Minibinder variants against the alginate biosynthesis protein AlgF

Target, AlgF from Pseudomonadota: MTRSPFFLRPLLALLLAGGVQAAGAAQIQLYESGPAEDAAFLRFVNGGDAVMDVSAKGSKARLTLDAAHPASDFMPVRAKTNVQGTLSSGGKQANVDVAVQPGEFLTVVGLPDGAKLVREQPDDFNALKVSLGFYNLDPSCADAGLLAAGRNVAIFEQVAQGGAARRQVNPVALQVVASCGGQPSGKALDLGVLQAGDRHTVLLLPSAKGPRLLHAPDKTSF

Starting binder, 65 residues: NESDKEIFKKKMKKMGAIKLYKYLISNPENKELANIFAKGSIEGSFSEKDIKKLIKAFKKLEKML

The two are predicted to dock like this:
Amino acid sequence: MTRSPFFLRPLLALLLAGGVQAAGAAQIQLYESGPAEDAAFLRFVNGGDAVMDVSAKGSKARLTLDAAHPASDFMPVRAKTNVQGTLSSGGKQANVDVAVQPGEFLTVVGLPDGAKLVREQPDDFNALKVSLGFYNLDPSCADAGLLAAGRNVAIFEQVAQGGAARRQVNPVALQVVASCGGQPSGKALDLGVLQAGDRHTVLLLPSAKGPRLLHAPDKTSF
Amino acid sequence: NESDKEIFKKKMKKMGAIKLYKYLISNPENKELANIFAKGSIEGSFSEKDIKKLIKAFKKLEKML
């Protein structure tokens, strides 16, 4: 399993950008919105049990996600253009053709029944806290939550199917367990020691053995 | 002496692009630098002048953490 190499990401970004914008360090900017409004962050998550390959339209480069490396790093991409590609897993394919908005954090999750998209806006920066997100992608749980294990104190509650929540938490060692309708469910997941200023995501996913949690530390390729 | 490119790579490995980007956009004064950083990250290259500015931003961020 390999993370997507940096050179693969620039190829994908160029294909996705397709825009008319002039770019170059020596050129005068011709528009007021600025390049930050033109950039977004994109990652892929293998939400299933089989190995998942991600391919971009018009590229021979491949990203492979498996049990040892189920989530890619976030890749900077040009916003306001379509991300086009295919997720292939277990002999099935799902097409992705989506536009991303400036500053958006988009996670594309491959599931047995197709690709699911989770969109987030940039969360507030806090150098003293950890940004922790929770995505409910379990079709069997209408109202999901995330509890601190042991005390079962709610971190998140009432996250609808396909929904996401995000909040600041203290930089501590943290173990979590999912809840459905307020009732703890499944195995605890050890997130380790969360560091101040970091961004983390926990996904609740369906599986053949029932709902499971997946930890995605939010990193970027560069 | 380390070159600015080497310093920048070390800061990026330690703190990462998401953390710097979030720091930059948290203050309107850094909007132009956030744009420079996002564009350079998409393109996979930065000018020497921009690298110097980004190192300064990383040093400020590092002191906050």
């Amino acid at each position: 399993m390999t993370r997507s190499p940096f050179f693969l990401r620039p190829l994908l970004a160029l294909l996705l950008a397709g825009g008319v914008q002039a770019a170059g360090a020596a050129q005068i900017q011709l528009y007021e919105s600025g390049p930050a409004e033109d950039a977004a962050f994109l990652r892929f998550v293998n939400g299933g049990d089989a190995v998942m390959d991600v391919s971009a339209k018009g590229s021979k480069a491949r990203l492979t996600l498996d049990a040892a490396h189920p989530a890619s790093d976030f890749m900077p991409v040009r916003a306001k253009t379509n991300v086009q590609g295919t997720l292939s897993s277990g002999g099935k394919q799902a097409n992705v053709d989506v536009a991303v908005q400036p500053g958006e954090f988009l996670t594309v999750v491959g599931l047995p029944d197709g690709a699911k998209l989770v969109r987030e806006q940039p969360d507030d920066f806090n150098a003293l806290k950890v940004s922790l997100g929770f995505y409910n992608l379990d079709p069997s749980c209408a109202d999901a939550g995330l509890l601190a294990a042991g005390r079962n104190v709610a971190i998140f509650e009432q996250v609808a199917q396909g929904g996401a929540a995000r909040r600041q938490v203290n930089p501590v060692a943290l173990q979590v367990v999912a809840s459905c309708g307020g009732q703890p469910s499944g195995k605890a997941l050890d997130l380790g020691v969360l560091q101040a200023g970091d961004r983390h995501t926990v996904l609740l996913l369906p599986s053949a053995k029932g709902p499971r949690l997946l930890h995605a530390p939010d990193k970027t390729s560069f | 002496n380390e070159s600015d490119k080497e310093i920048f790579k070390k800061k990026m490995k330690k703190m990462g692009a998401i953390k710097l980007y979030k720091y930059l956009i948290s203050n309107p004064e850094n909007k132009e630098l956030a744009n420079i950083f996002a564009k350079g990250s998409i393109e996979g290259s930065f000018s020497e002048k921009d690298i110097k500015k980004l190192i300064k931003a990383f040093k400020k961020l590092e002191k906050m953490l």

The site on AlgF combines strand residues, including Ala39, Phe41, Pro76 and Phe105, with loops carrying Phe74, Phe125, Asp198 and Phe222. Binder helix 2 runs across it, presenting Ile18, Lys19, Tyr21, Lys22 and Tyr23. Helix 3 sets Ser41 and Ile42 beside target Pro76, helix 1 reaches target Phe222, and helix 4 meets target Phe125 and Ala127. All structures and binding outcomes here are predicted, not measured. Each design mutates the baseline, the best binder so far.

1. Glu43→Lys is expected to give a weaker binder, and the starting design remains the baseline. Glu43, in helix 3, only grazes target Arg78, and with lysine the complex cannot be modelled reliably. Placing a positive charge near that arginine may be the cost.

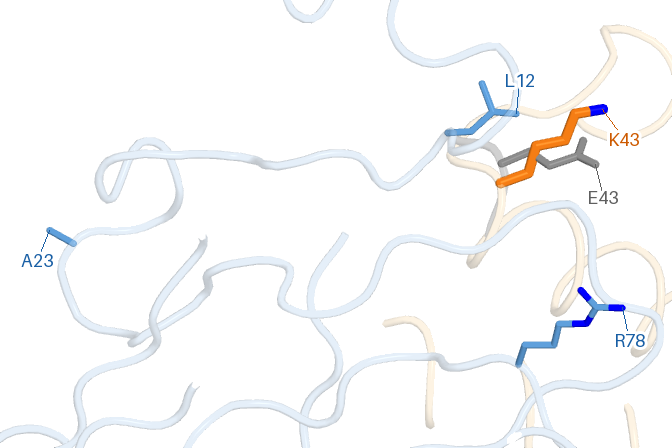
Glu43→Lys, with the old side chain in gray, the new one in orange, and target Leu12, Ala23 and Arg78 in blue. Each close-up shows one of several predicted models, with close polar atoms joined by dashes; the text follows the consensus of the predictions, so the two can differ.

2. Lys22→Leu is expected to make a stronger binder and becomes the baseline. The helix 2 lysine forms a salt bridge with target Asp123 but sits close to the positive target Arg199. Leucine gives up the bridge and nestles among target Phe105, Pro122 and Phe125 as the binder shifts. This spot seems to reward nonpolar contact and relief from repulsion more than an ion pair.

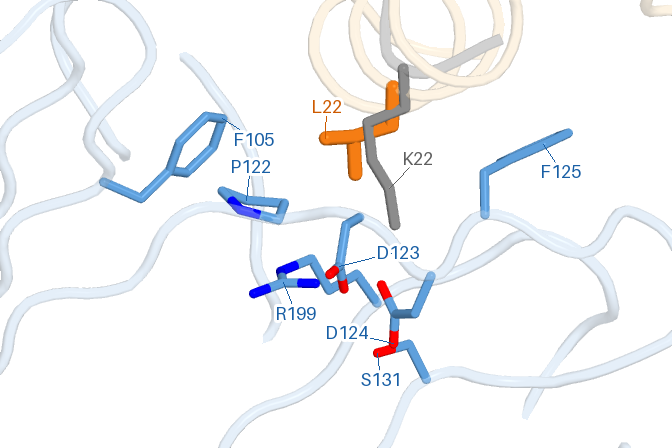
Lys22→Leu among target Phe105, Pro122, Asp123, Phe125 and Arg199.

3. With Lys19→Tyr, a far weaker binder is expected, so the baseline stands. Lys19 lies against target Gly197 and pairs with target Asp198. The tyrosine design has no dependable placement, but a bulky neutral ring cannot supply that salt bridge.

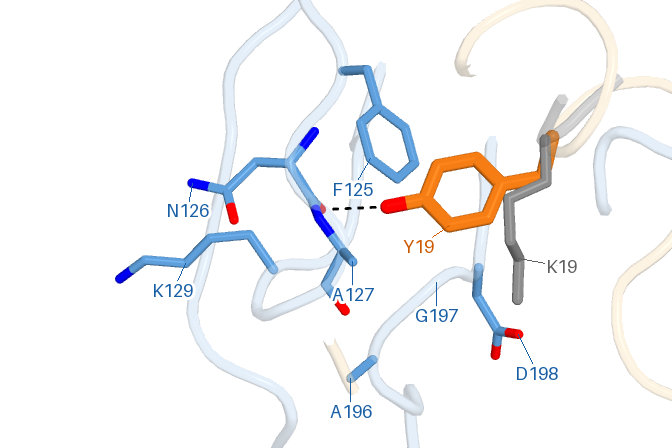
Lys19→Tyr near target Phe125, Gly197 and Asp198.

4. Lys19→Gln is predicted to weaken binding and is not kept. Glutamine only brushes target Gly197, Asp198 and nearby residues, and the binder shifts. A long polar side chain apparently does not substitute for the positive charge.

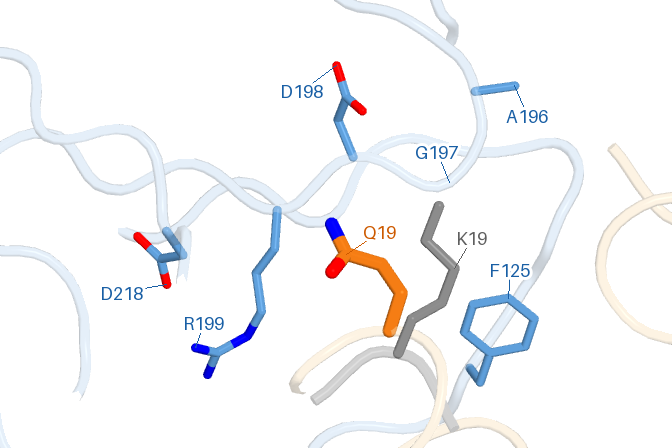
Lys19→Gln beside target Gly197, Asp198 and Arg199.

5. The design combining Lys19→Asn and Tyr21→Met is expected to be a far weaker binder and is dropped. It removes both the charge facing target Asp198 and the ring resting on target Phe41 and Phe105. No reliable complex emerges, and the two effects cannot be separated.

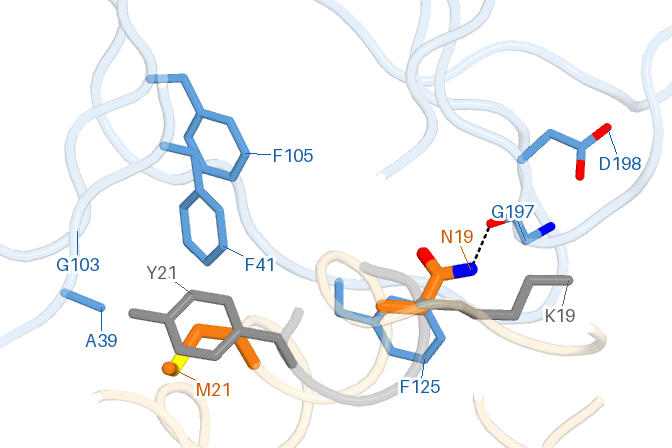
Lys19→Asn and Tyr21→Met with target Phe41, Phe105, Gly197 and Asp198.

6. Ile18→Asn yields a weaker predicted binder, and isoleucine stays. Ile18 touches target Phe74, Phe105, Lys219 and Thr220. Asparagine hydrogen-bonds to target Thr220 and the Asp218 backbone but leaves both rings. The new bonds probably do not repay the lost hydrophobic contact.

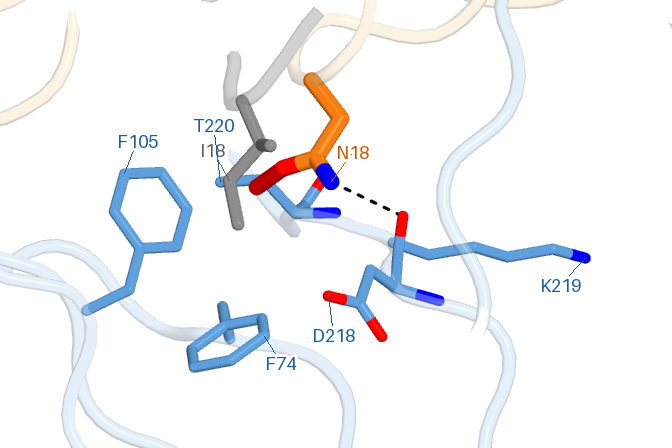
Ile18→Asn among target Phe74, Phe105, Asp218 and Thr220.

7. Ile42→Leu with Leu65→Gln leaves expected binding about the same, and neither is carried forward. Binder residue 42 keeps target Pro76 and Val77 while trading Ala39 for Arg78. At the binder's C-terminus, nonpolar contact with target Ala127 gives way to hydrogen bonds with the backbone of target Ala127 and Ala196. The mutations may each be neutral or may cancel.

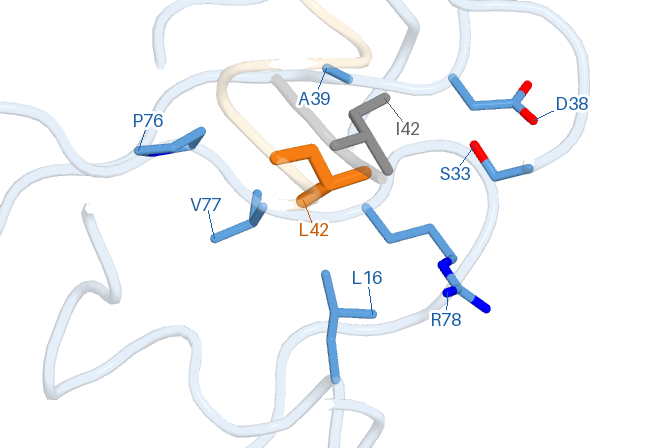
Ile42→Leu beside target Ala39, Pro76, Val77 and Arg78.

8. Lys9→Gln with Gly44→Ile is expected to bind about as well as the baseline, which stays. Neither original residue holds a steady target contact. Gln9, in helix 1, skims target Ala17, and Ile44, in a loop, meets target Leu15 and Gly19. These contacts outside the main site bring no evident net gain.

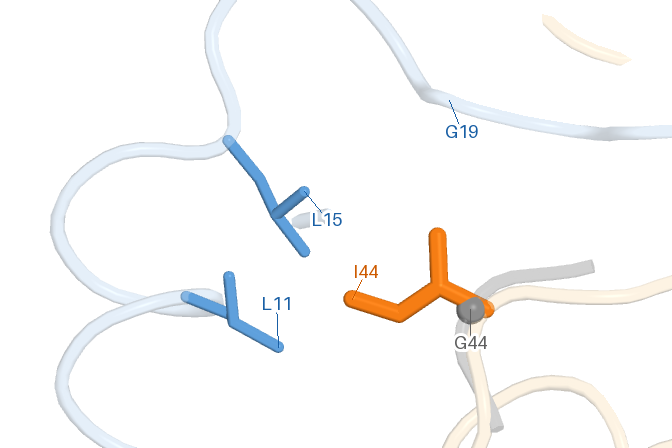
Gly44→Ile near target Leu11, Leu15 and Gly19, with the old binder laid onto the new pose.

9. A far weaker binder is expected from Tyr23→Leu, which is set aside. The helix 2 tyrosine leans on target Phe125, while the leucine design cannot be placed with confidence. Ring-to-ring contact may matter here beyond simple hydrophobicity.

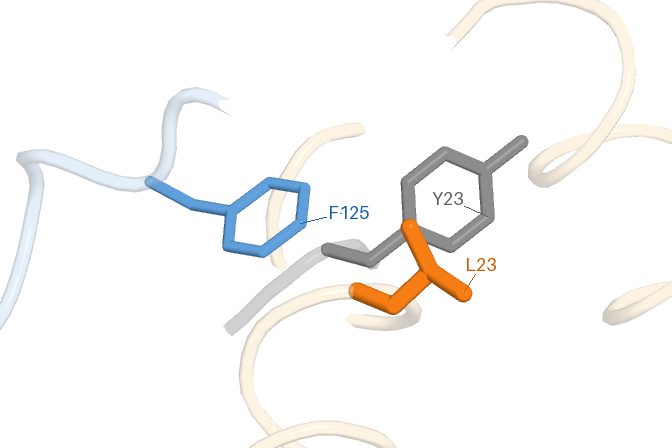
Tyr23→Leu with target Phe125.

10. Tyr21→Phe with Leu22→Val is predicted to bind far more weakly, leaving the baseline in place. The original pair covers target Phe41, Phe105, Pro122 and Phe125, and the mutant's position is uncertain. Although both substitutions are conservative, the missing hydroxyl, valine's shorter reach or its poorer fit to a helix could each contribute.

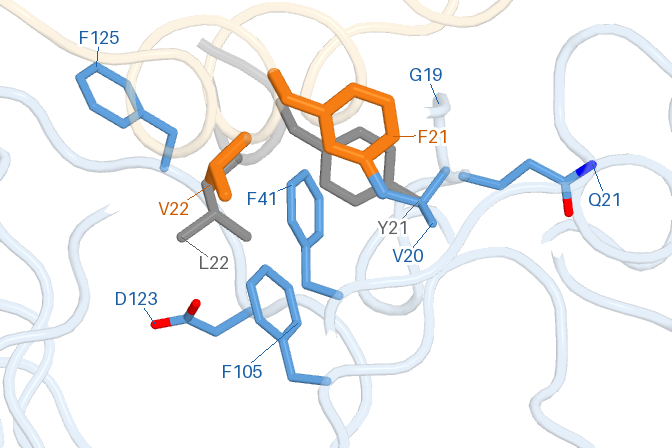
Tyr21→Phe and Leu22→Val with target Phe41, Phe105 and Phe125.

11. Ile42→Val with Asp50→Leu is expected to be a stronger binder, and both enter the baseline. Valine retains isoleucine's contacts with target Ala39, Pro76 and Val77, while binder residue 50, in helix 4, has no lasting target contact before or after. The binder shifts, and its Lys39 gains a salt bridge to target Asp38. The contacts do not reveal which mutation helps.

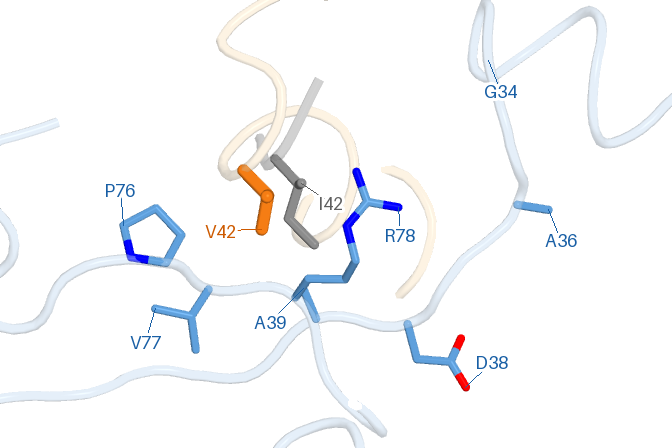
Ile42→Val beside target Asp38, Ala39, Pro76 and Val77.

12. Ser41→Leu gives a far stronger predicted binder and joins the baseline. Like serine, this helix 3 leucine touches target Pro76 and Phe222, but it also reaches target Phe41. It probably fills a hydrophobic space that serine leaves open. The gain comes despite losing the bridge from binder Lys39 to target Asp38.

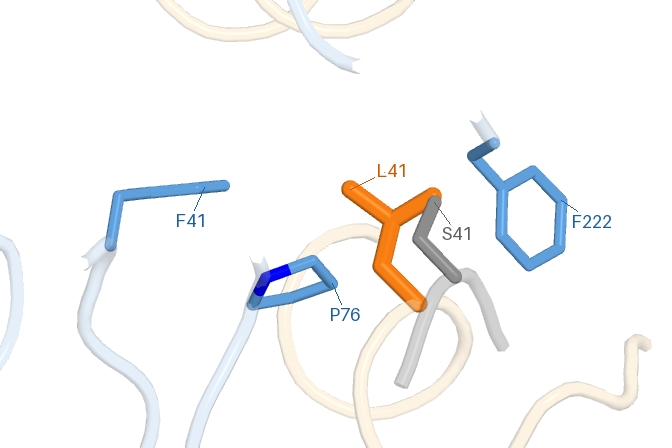
Ser41→Leu among target Phe41, Pro76 and Phe222.

13. Lys19→Ile is expected to be a weaker binder and is not adopted. Isoleucine contacts target Phe125 and Gly197 but loses Asp198. As with glutamine, the missing salt bridge is a likely cause, and nonpolar contact does not appear to replace it.

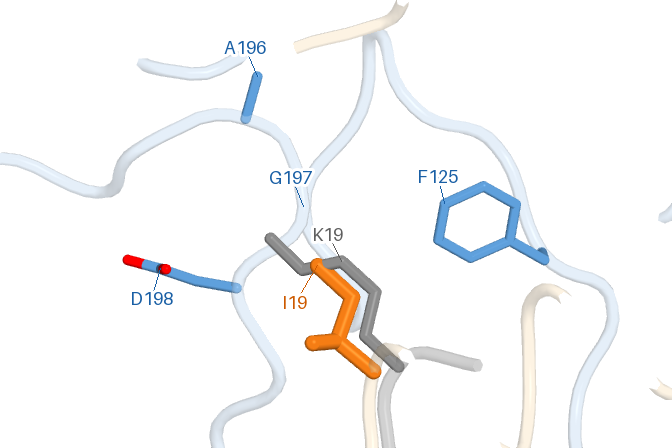
Lys19→Ile near target Phe125, Gly197 and Asp198.

14. Pairing Lys19→Asn with Lys39→Thr makes expected binding far weaker, so both lysines stay. Asn19 touches target Phe125 and hydrogen-bonds to the backbone of target Gly197, without the Asp198 bridge. Binder residue 39 remains peripheral, moving from target Ala39 toward Ala36 and Glu37. Binder Tyr21 also loses target Phe105, and binder Leu22 loses target Phe125. This wider rearrangement may add to the cost, though neither mutation is tested alone.

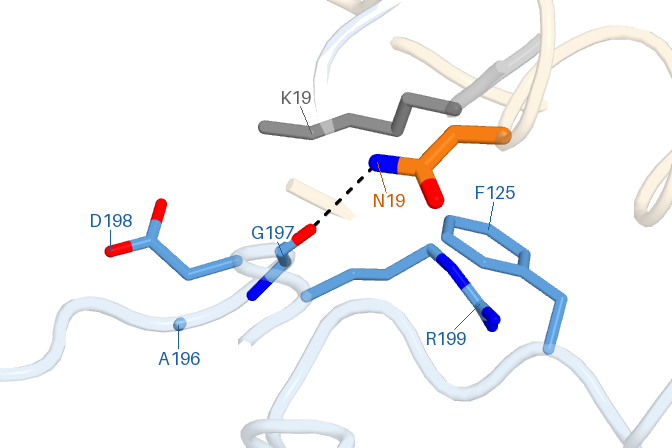
Lys19→Asn beside target Phe125, Gly197 and Asp198.

15. Leu22→Lys, restoring the starting residue, is expected to give a far weaker binder, and leucine is retained. Lysine regains the bridge to target Asp123 but loses target Pro122 and again approaches target Arg199. This agrees with design 2 in suggesting a nonpolar preference here.

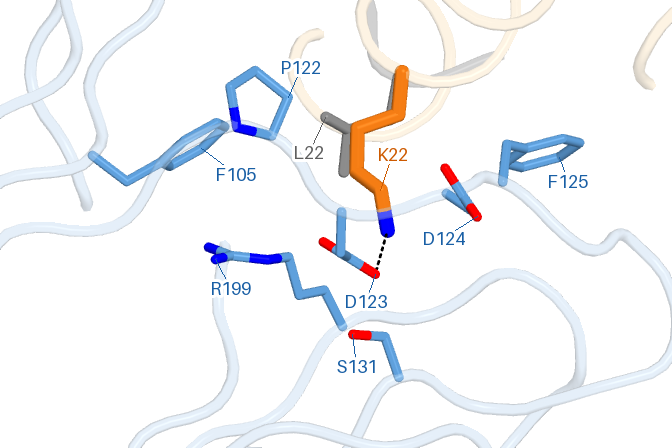
Leu22→Lys among target Pro122, Asp123, Phe125 and Arg199.

16. Ile18→Tyr is predicted to be a far weaker binder and is discarded. Tyrosine keeps isoleucine's partners and adds hydrogen bonds to target Arg199 and Asp218, yet binder Lys19 loses its close fit against target Gly197 and Asp198. The larger ring may gain its contacts at its neighbor's expense.

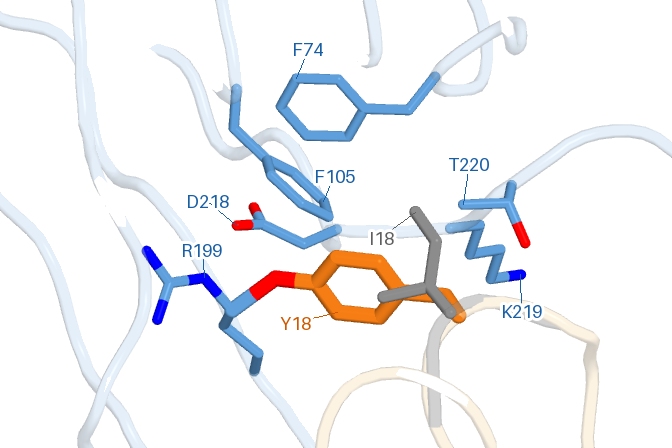
Ile18→Tyr with target Phe74, Phe105, Arg199 and Asp218, the old binder laid onto the new pose.

17. For Ile18→Tyr with Asn35→Glu, the expectation is a far weaker binder, and the baseline holds. Tyr18 meets target Phe105 and Asp218 through Thr220 but not Phe74, and binder Lys19 again loses target Gly197. In helix 3, Glu35 makes fainter contact with target Ala36 than asparagine does. Given design 16, tyrosine alone could account for the drop.

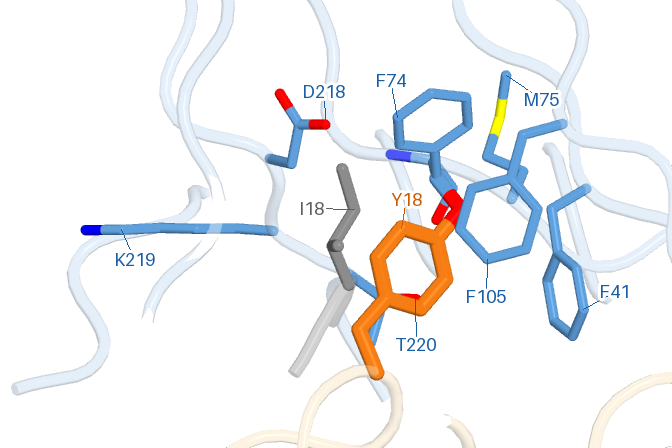
Ile18→Tyr among target Phe74, Phe105, Asp218 and Thr220.

The best overall is design 12, carrying Lys22→Leu, Ser41→Leu, Ile42→Val and Asp50→Leu. It is expected to be a far stronger binder than the start, and its interface is modelled with confidence.

Final binder: NESDKEIFKKKMKKMGAIKLYLYLISNPENKELANIFAKGLVEGSFSEKLIKKLIKAFKKLEKML

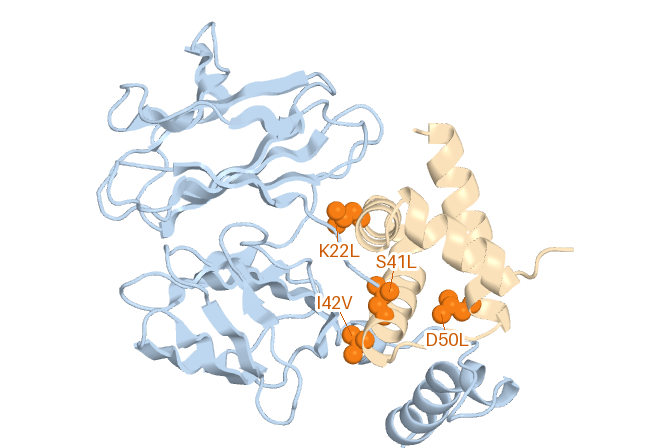
The final complex, with AlgF in pale blue, the binder in pale orange and side chains that differ from the start as orange spheres.

The predictions favor a largely hydrophobic face on binder helices 2 and 3, with one well-placed charge. Aliphatic side chains suit the target's aromatic patches: binder Ile18 against Phe74 and Phe105, binder Leu22 against Pro122 and Phe125, and binder Leu41 against Phe41, Pro76 and Phe222. Binder Lys19, paired with target Asp198, is preferred to every replacement tried. Tyrosine is favored at binder position 23, beside target Phe125, and possibly at 21, which is only changed alongside other residues. Binder position 42 appears to accept valine, isoleucine or leucine.

The predictions disfavor lysine at binder positions 22 and 43, near target arginines, as well as a neutral residue at 19, serine at 41, and asparagine or tyrosine at 18. Extra hydrogen bonds are not expected to strengthen binding when they cost hydrophobic contact or disturb binder Lys19.